Designing a minibinder against a haemolysin-type calcium binding-related domain-containing protein from Aquaspirillaceae

Target sequence (possibly one domain of the protein): MEMKPGEDAHGYSALGGDDTVNGSKYVDFIYGGTGNDILYGNGGDDALFGESGNDRLSGGIGVDLLHGGDGNDVLDGGAGFDDLLGGFGNDLYVAYIGQGQDRINDGVTSSFTPDYGGGIDIVQIPNLTLNQVYAGRYNNDLYLSSVADASDGQLNEGVAITNFFLGGIYTIEYLQTSDYTVNLSQYFNVV

Starting binder, 85 residues: EMPEERIKRILKDLEKLRKENRGFTEFEYIFIELYEEKLKSALKNGFEFKEDEEGVELIFYNFQGLPYRINLDFLELFVEHLKNQ

Folding the sequences together gives this model.
Amino acid sequence: MEMKPGEDAHGYSALGGDDTVNGSKYVDFIYGGTGNDILYGNGGDDALFGESGNDRLSGGIGVDLLHGGDGNDVLDGGAGFDDLLGGFGNDLYVAYIGQGQDRINDGVTSSFTPDYGGGIDIVQIPNLTLNQVYAGRYNNDLYLSSVADASDGQLNEGVAITNFFLGGIYTIEYLQTSDYTVNLSQYFNVV
Amino acid sequence: EMPEERIKRILKDLEKLRKENRGFTEFEYIFIELYEEKLKSALKNGFEFKEDEEGVELIFYNFQGLPYRINLDFLELFVEHLKNQ
Repeated sequence: MEMKPGEDAHGYSALGGDDTVNGSKYVDFIYGGTGNDILYGNGGDDALFGESGNDRLSGGIGVDLLHGGDGNDVLDGGAGFDDLLGGFGNDLYVAYIGQGQDRINDGVTSSFTPDYGGGIDIVQIPNLTLNQVYAGRYNNDLYLSSVADASDGQLNEGVAITNFFLGGIYTIEYLQTSDYTVNLSQYFNVV
Repeated sequence: EMPEERIKRILKDLEKLRKENRGFTEFEYIFIELYEEKLKSALKNGFEFKEDEEGVELIFYNFQGLPYRINLDFLELFVEHLKNQ
């Protein structure tokens, strides 16, 4: 299922089945529903909700909110400063360094979903080799960026993992770069 | 209008939406609470802002270390979307 390029901000709901939803160049609110869905925000600041199933969410350009929901989801914020929340299950966060700063809120809970988390999650940085990745601790957060940006003190181009050092549901287990997959907390010894 | 006044208004709207519990999905609800928390932190700890054609972006980093960025124009649209559910 594809949506036409939009007017100003509007909502879309795909309901059931395995759907593909294309947002507009404007603000979109896209709900996948049940099934294994593919959601594209494209341009604009968008909110994408995979809901149930194994979903693939791509924010595109802009400041986007991505919530995978239940299931094993793939979240790519794209360019801009995005908020990513994989939800329940084993989720894959895709981040290209140099496209702004994505923030992963993997273990964030609410009064509605207090036991969110607990899966095996991966952050993937496809445009860097492992040797090019800098990892730093900022209070309870883990920050991943390039070594070049870190040497300049730049904190605006990377991936922030909220509360990573609180452990448990907040951890992301693996980092996958263009050339290697490593246990994130063990490889960088940032703790 | 100054960003602080916009933040306070958005916060009031988010708190009202949360308390009314109008049958939002758990996915929507978690973002309501997340942005309530972020905006409260920005008011308490201070923020910078920039304005361009995409709206007003808040920048603050006293909350747990790293910078947070929030687009107020997006949040206003998000609140309006939730009100129309």

The site on the target is mostly beta strands. They display aromatic and aliphatic side chains (Phe29, Tyr31, Phe49, Leu65, His67, Phe81, Leu85) among charged ones (Asp45, Asp83, Arg103), while loops contribute Asp70 and several residues between Val108 and Tyr116. Every structure and binding outcome here comes from computation, not experiment.

Each mutant is made from the best design so far, called the template, and compared with it. The first template is the starting binder, which the prediction cannot place reliably on the target.

1. Gln85 to Val leaves predicted binding about unchanged. This is the binder's last residue, in a loop. Neither version settles into a trustworthy pose, so there are no contacts to compare, and the template keeps Gln85.

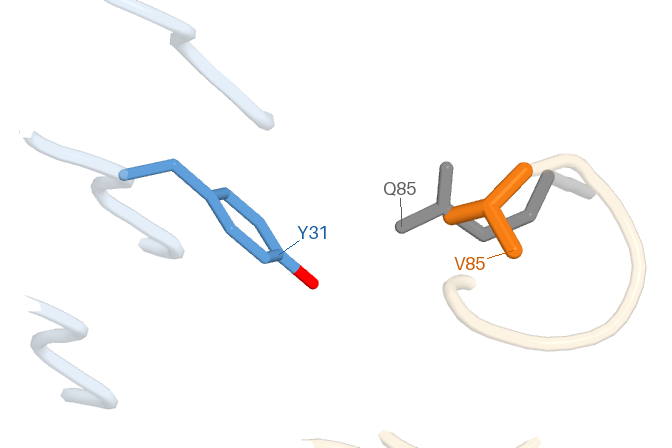
Binder Gln85 to Val, with the old side chain in gray, the new one in orange and target Tyr31 in blue. These views use one predicted model apiece and draw its polar contacts as dashes; a bond that most other predictions lack is treated as absent in the text.

2. The Phe27 to Ser mutant, in helix 2, is predicted to be far better able to bind the target. The binder now has a well-defined pose, in which Ser27 rests against target Phe49 and His67 and hydrogen bonds to the histidine. A likely explanation is that serine fits where a phenyl ring is too bulky, and offers His67 a polar partner as well. This mutant becomes the template.

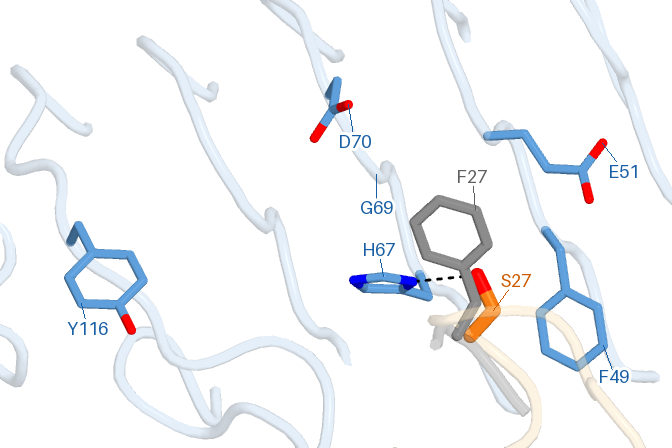
Binder Phe27 to Ser, with target residues including Phe49, Glu51 and His67.

3. Relative to the template, Glu28 to Pro weakens the modelled association. Glu28, in helix 2, lies against target Tyr31 and hydrogen bonds to it. Proline touches both Tyr31 and Phe49 on the target, but its side chain cannot make that bond. The missing bond may be the cost, and proline's constrained backbone could add to it.

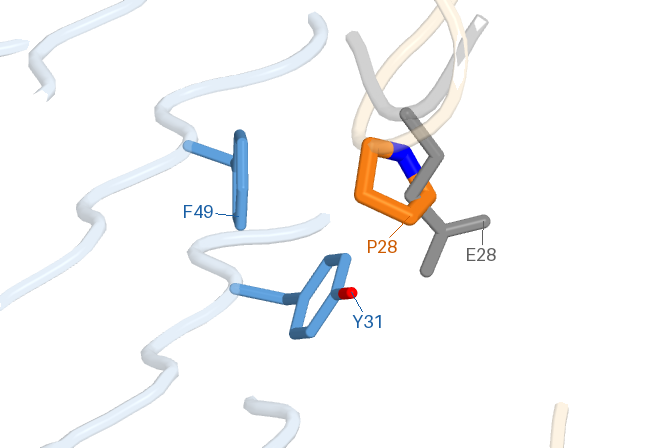
Binder Glu28 to Pro beside target Tyr31 and Phe49.

4. For Glu28 to Phe, the computed call is far worse. The ring also reaches target Tyr31 and Phe49, and binder Ile30 and His81 pick up contacts with target Leu85 and Tyr31, respectively. The hydrogen bond from position 28 is gone again, which suggests that extra nonpolar contact is a poor substitute for it.

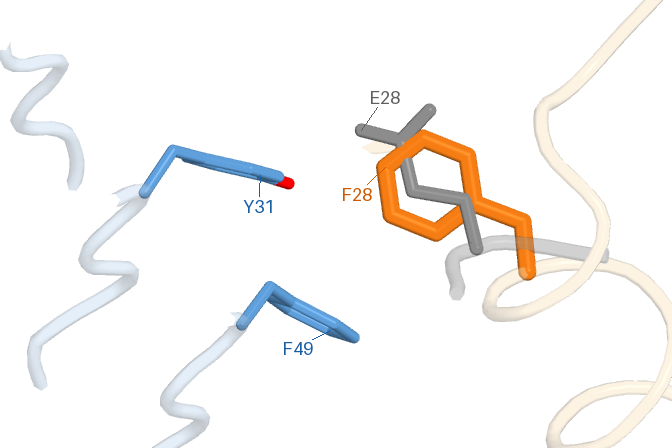
Binder Glu28 to Phe beside target Tyr31 and Phe49.

5. Predicted binding after Gln64 to Glu is about the same. In this template the loop glutamine only grazes target Tyr138, and glutamate finds no lasting partner. Binder Leu66 also leaves target Asp141, at no apparent cost. The position seems peripheral in this pose, and Gln64 stays.

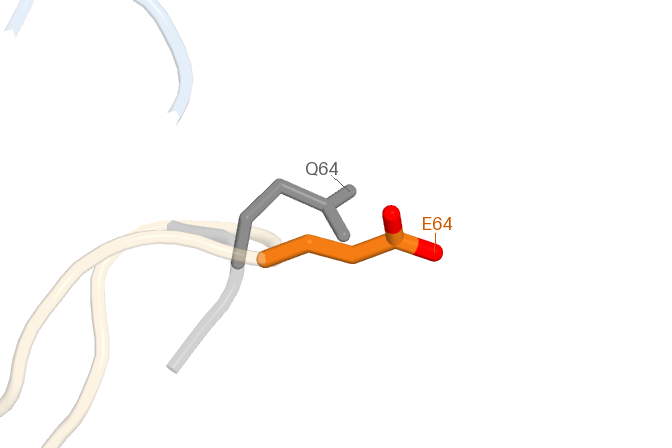
Binder Gln64 to Glu, with no target residue near enough to be drawn.

6. The Leu58 to Arg mutant, in strand 2, is expected to bind better. Leucine has no consistent contact with the target, whereas the longer arginine forms a salt bridge with target Asp45 and leans on Val63. Elsewhere, binder Gln64 gains a hydrogen bond to target Asn139 and binder Pro67 meets target Phe81, while binder Phe31 and Phe74 give up some packing. The new charge pair is the most plausible source of the gain. Arg58 joins Ser27 in the template.

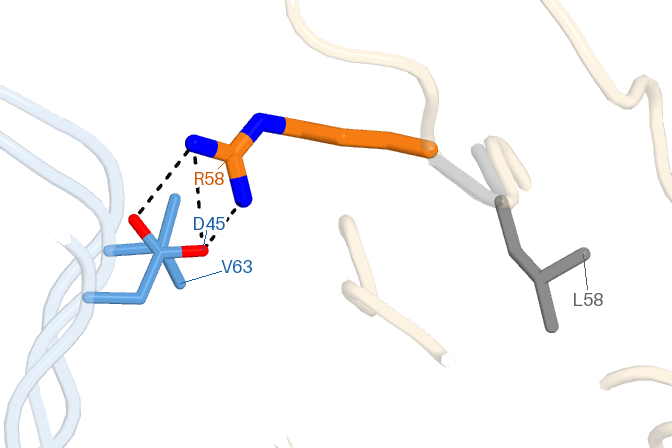
Binder Leu58 to Arg near target Asp45 and Val63, with the old binder laid onto the new pose.

7. Compared with the template, Glu26 to Phe weakens the predicted association. This helix 2 glutamate sits near target Asp70 and Asp115, where like charges should repel. Phenylalanine removes that charge and nestles against target His67, Phe88, Thr113 and Tyr116, so the local contacts do not explain the drop. The cost may lie further along the helix: binder Ile30 loses target His67 and Ser110, and binder Glu33 loses its hydrogen bond to the backbone of target Ser111.

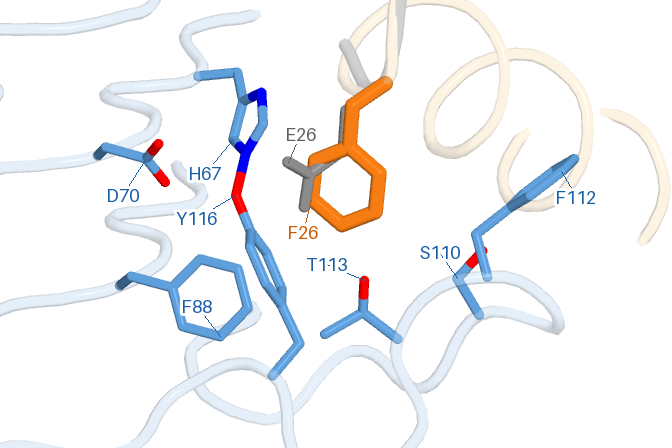
Binder Glu26 to Phe, with target residues including His67, Asp70, Phe88, Thr113 and Tyr116.

8. For Ile30 to Val together with Arg58 to Ile, the computed call is worse. In helix 2, the shorter Val30 keeps target Thr109 and Ser110 but no longer reaches His67. Ile58 loses both the salt bridge to target Asp45 and the contact with Val63. New hydrogen bonds from binder Glu26 to target Ser110 and Thr113 apparently do not compensate. Either mutation, or both, could be responsible.

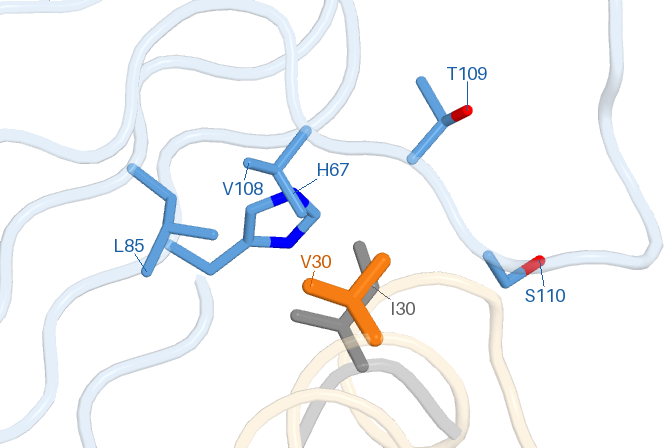
Binder Ile30 to Val, with target residues including His67, Thr109 and Ser110.

9. Predicted binding after Ser27 to Ile is sharply reduced. Isoleucine still touches target Phe49 and His67 and adds Glu51, but it has no hydroxyl to bond with the histidine. With both phenylalanine and isoleucine ranking far below serine, this position appears to need a small side chain, a hydrogen bond, or both.

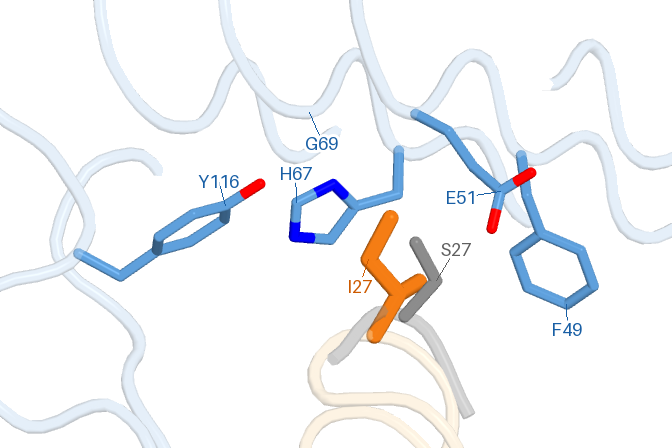
Binder Ser27 to Ile, with target residues including Phe49, Glu51 and His67.

10. The Arg58 to Asn mutant is expected to be far less able to bind. Asparagine is polar but short and neutral, and it holds neither Asp45 nor Val63 on the target. Binder Pro67 also comes away from target Phe81 and Gln101. This single mutation supports the idea that position 58 depends on arginine's reach and positive charge, and that polarity alone is not enough.

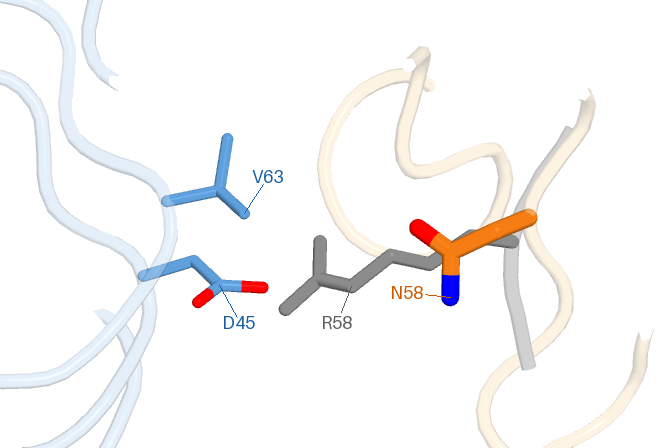
Binder Arg58 to Asn near target Asp45 and Val63.

11. Relative to the template, Glu28 to Thr weakens the modelled association. Threonine has a hydroxyl, yet it only brushes target Tyr31 and Phe49 and does not reproduce the hydrogen bond, probably because it is too short. Proline, phenylalanine and threonine differ widely in shape, so the bond to target Tyr31 that they all lack is the simplest shared explanation.

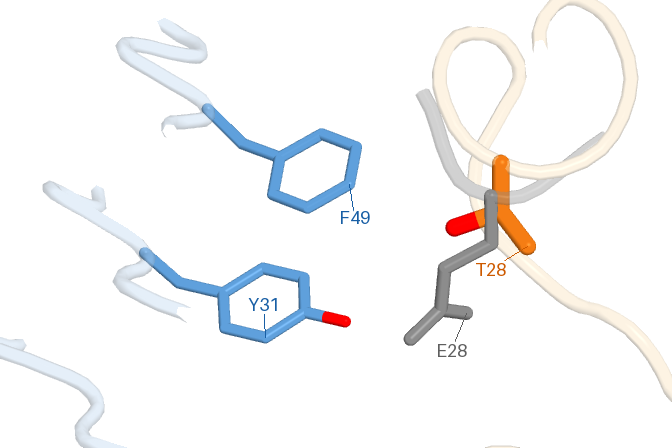
Binder Glu28 to Thr beside target Tyr31 and Phe49.

12. For Arg69 to Leu, in strand 3, the predicted call is worse. Both side chains lie against target Phe81, so that contact does not account for the difference. Further away, binder Phe31 gains target His67 and Leu85, while binder Ile30 and Phe78 lose target His67 and Phe49, respectively. These shifts run in both directions and leave the cause unclear.

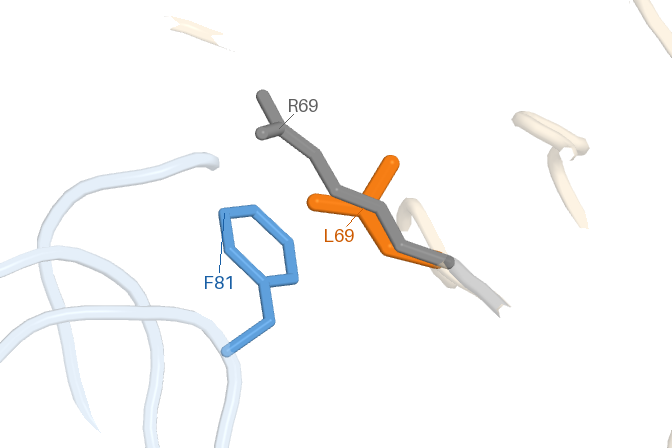
Binder Arg69 to Leu beside target Phe81.

13. Predicted binding after Phe74 to Lys plus Phe78 to Leu, both in helix 3, is greatly reduced. Phe74 covers target Val27, Phe29, Asp45, Asp46 and Ala47, of which lysine retains only Val27 and Asp45. At position 78, leucine keeps target Phe29 but trades Phe49 for Val27. Broad aromatic rings probably suit this largely nonpolar patch better, although the effects of the two mutations cannot be separated.

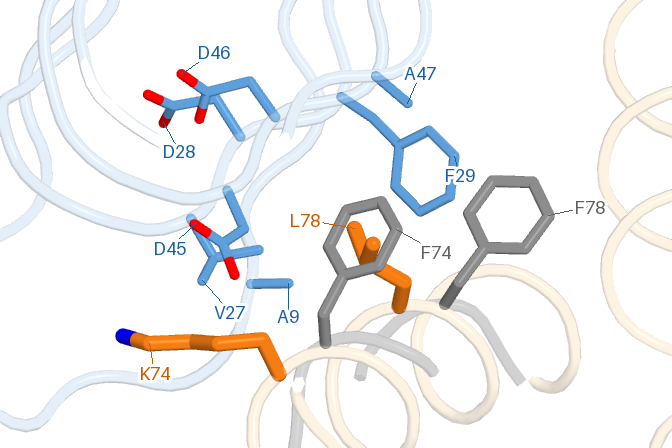
Binder Phe74 to Lys and Phe78 to Leu, with target residues including Val27, Phe29, Asp45 and Ala47.

14. The mutant combining Lys38 to Glu and Arg58 to Met is expected to bind far less well. Reversing the charge at position 38, in helix 2, swaps a salt bridge with target Asp83 for one with target Arg103. Met58 is long but uncharged, and loses hold of target Asp45 and Val63. The other substitutions at position 58 make that loss a likely contributor, while the effect of Glu38 alone is unknown.

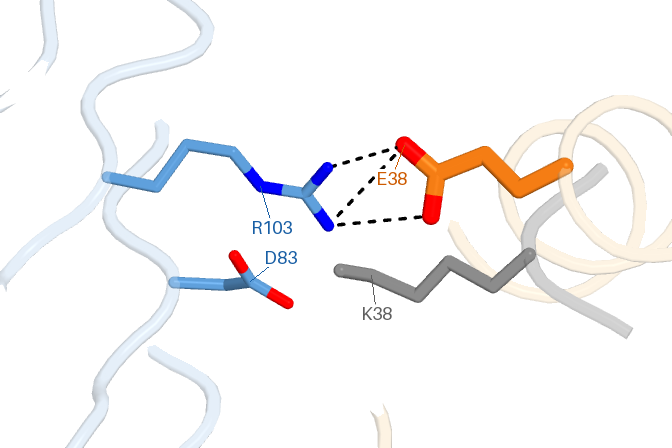
Binder Lys38 to Glu with target Asp83 and Arg103.

15. Relative to the template, Ile30 to Met together with Phe31 to Ala strengthens the predicted association. Both sit in helix 2. Ile30 contacts target His67, Thr109 and Ser110, whereas methionine keeps Ser110 and extends to Leu85 and Val108. Phe31 lies on target Ala47 and Leu65, while alanine meets target Phe49, which binder Phe78 no longer touches. A flexible side chain next to a small one may let the helix sit more comfortably, but the credit belongs to the pair. Both mutations are kept.

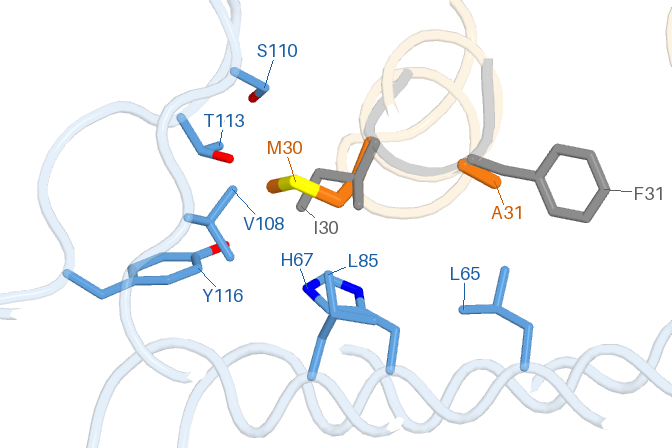
Binder Ile30 to Met and Phe31 to Ala, with target residues including Leu65, His67, Leu85, Val108 and Ser110.

The best design overall carries Ser27, Met30, Ala31 and Arg58. It has a confidently modelled interface and is predicted to bind far better than the starting binder.

Final binder: EMPEERIKRILKDLEKLRKENRGFTESEYMAIELYEEKLKSALKNGFEFKEDEEGVERIFYNFQGLPYRINLDFLELFVEHLKNQ

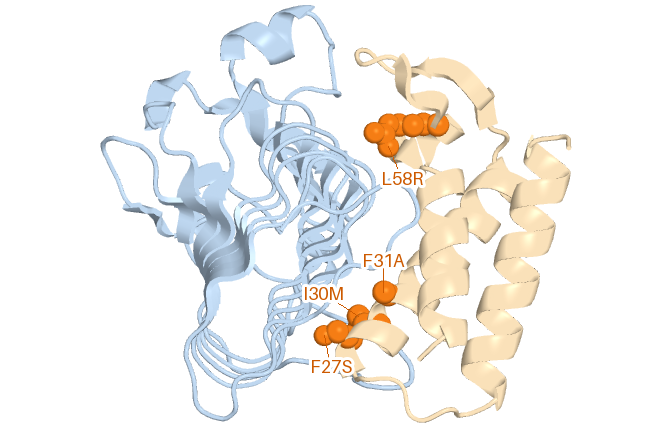
The whole final complex, with the target in pale blue, the binder in pale orange and the side chains that differ from the start as orange spheres.

For this target, the predictions favor a closely fitted helix 2 with well-placed polar groups. That means a small hydrogen-bonding serine at binder position 27 for target His67, and glutamate at 28 for target Tyr31. Flexible methionine at 30 paired with small alanine at 31 suits the surface around target Leu85, Val108 and Phe49. Beyond that helix, they favor a long, positive arginine at 58 facing target Asp45, and the phenylalanine pair at 74 and 78 over the patch around target Phe29. Binder Leu66, Pro67 and Tyr68 extend the modelled interface toward target Tyr138, Phe81 and Arg103, though no mutant tests them.

The predictions argue against bulky nonpolar residues at binder position 27, replacements at 28 that give up the hydrogen bond, and neutral residues at 58. They also prefer Glu26 to phenylalanine and Arg69 to leucine, so avoid assuming that a more hydrophobic side chain or a larger contact patch will improve a design at this site.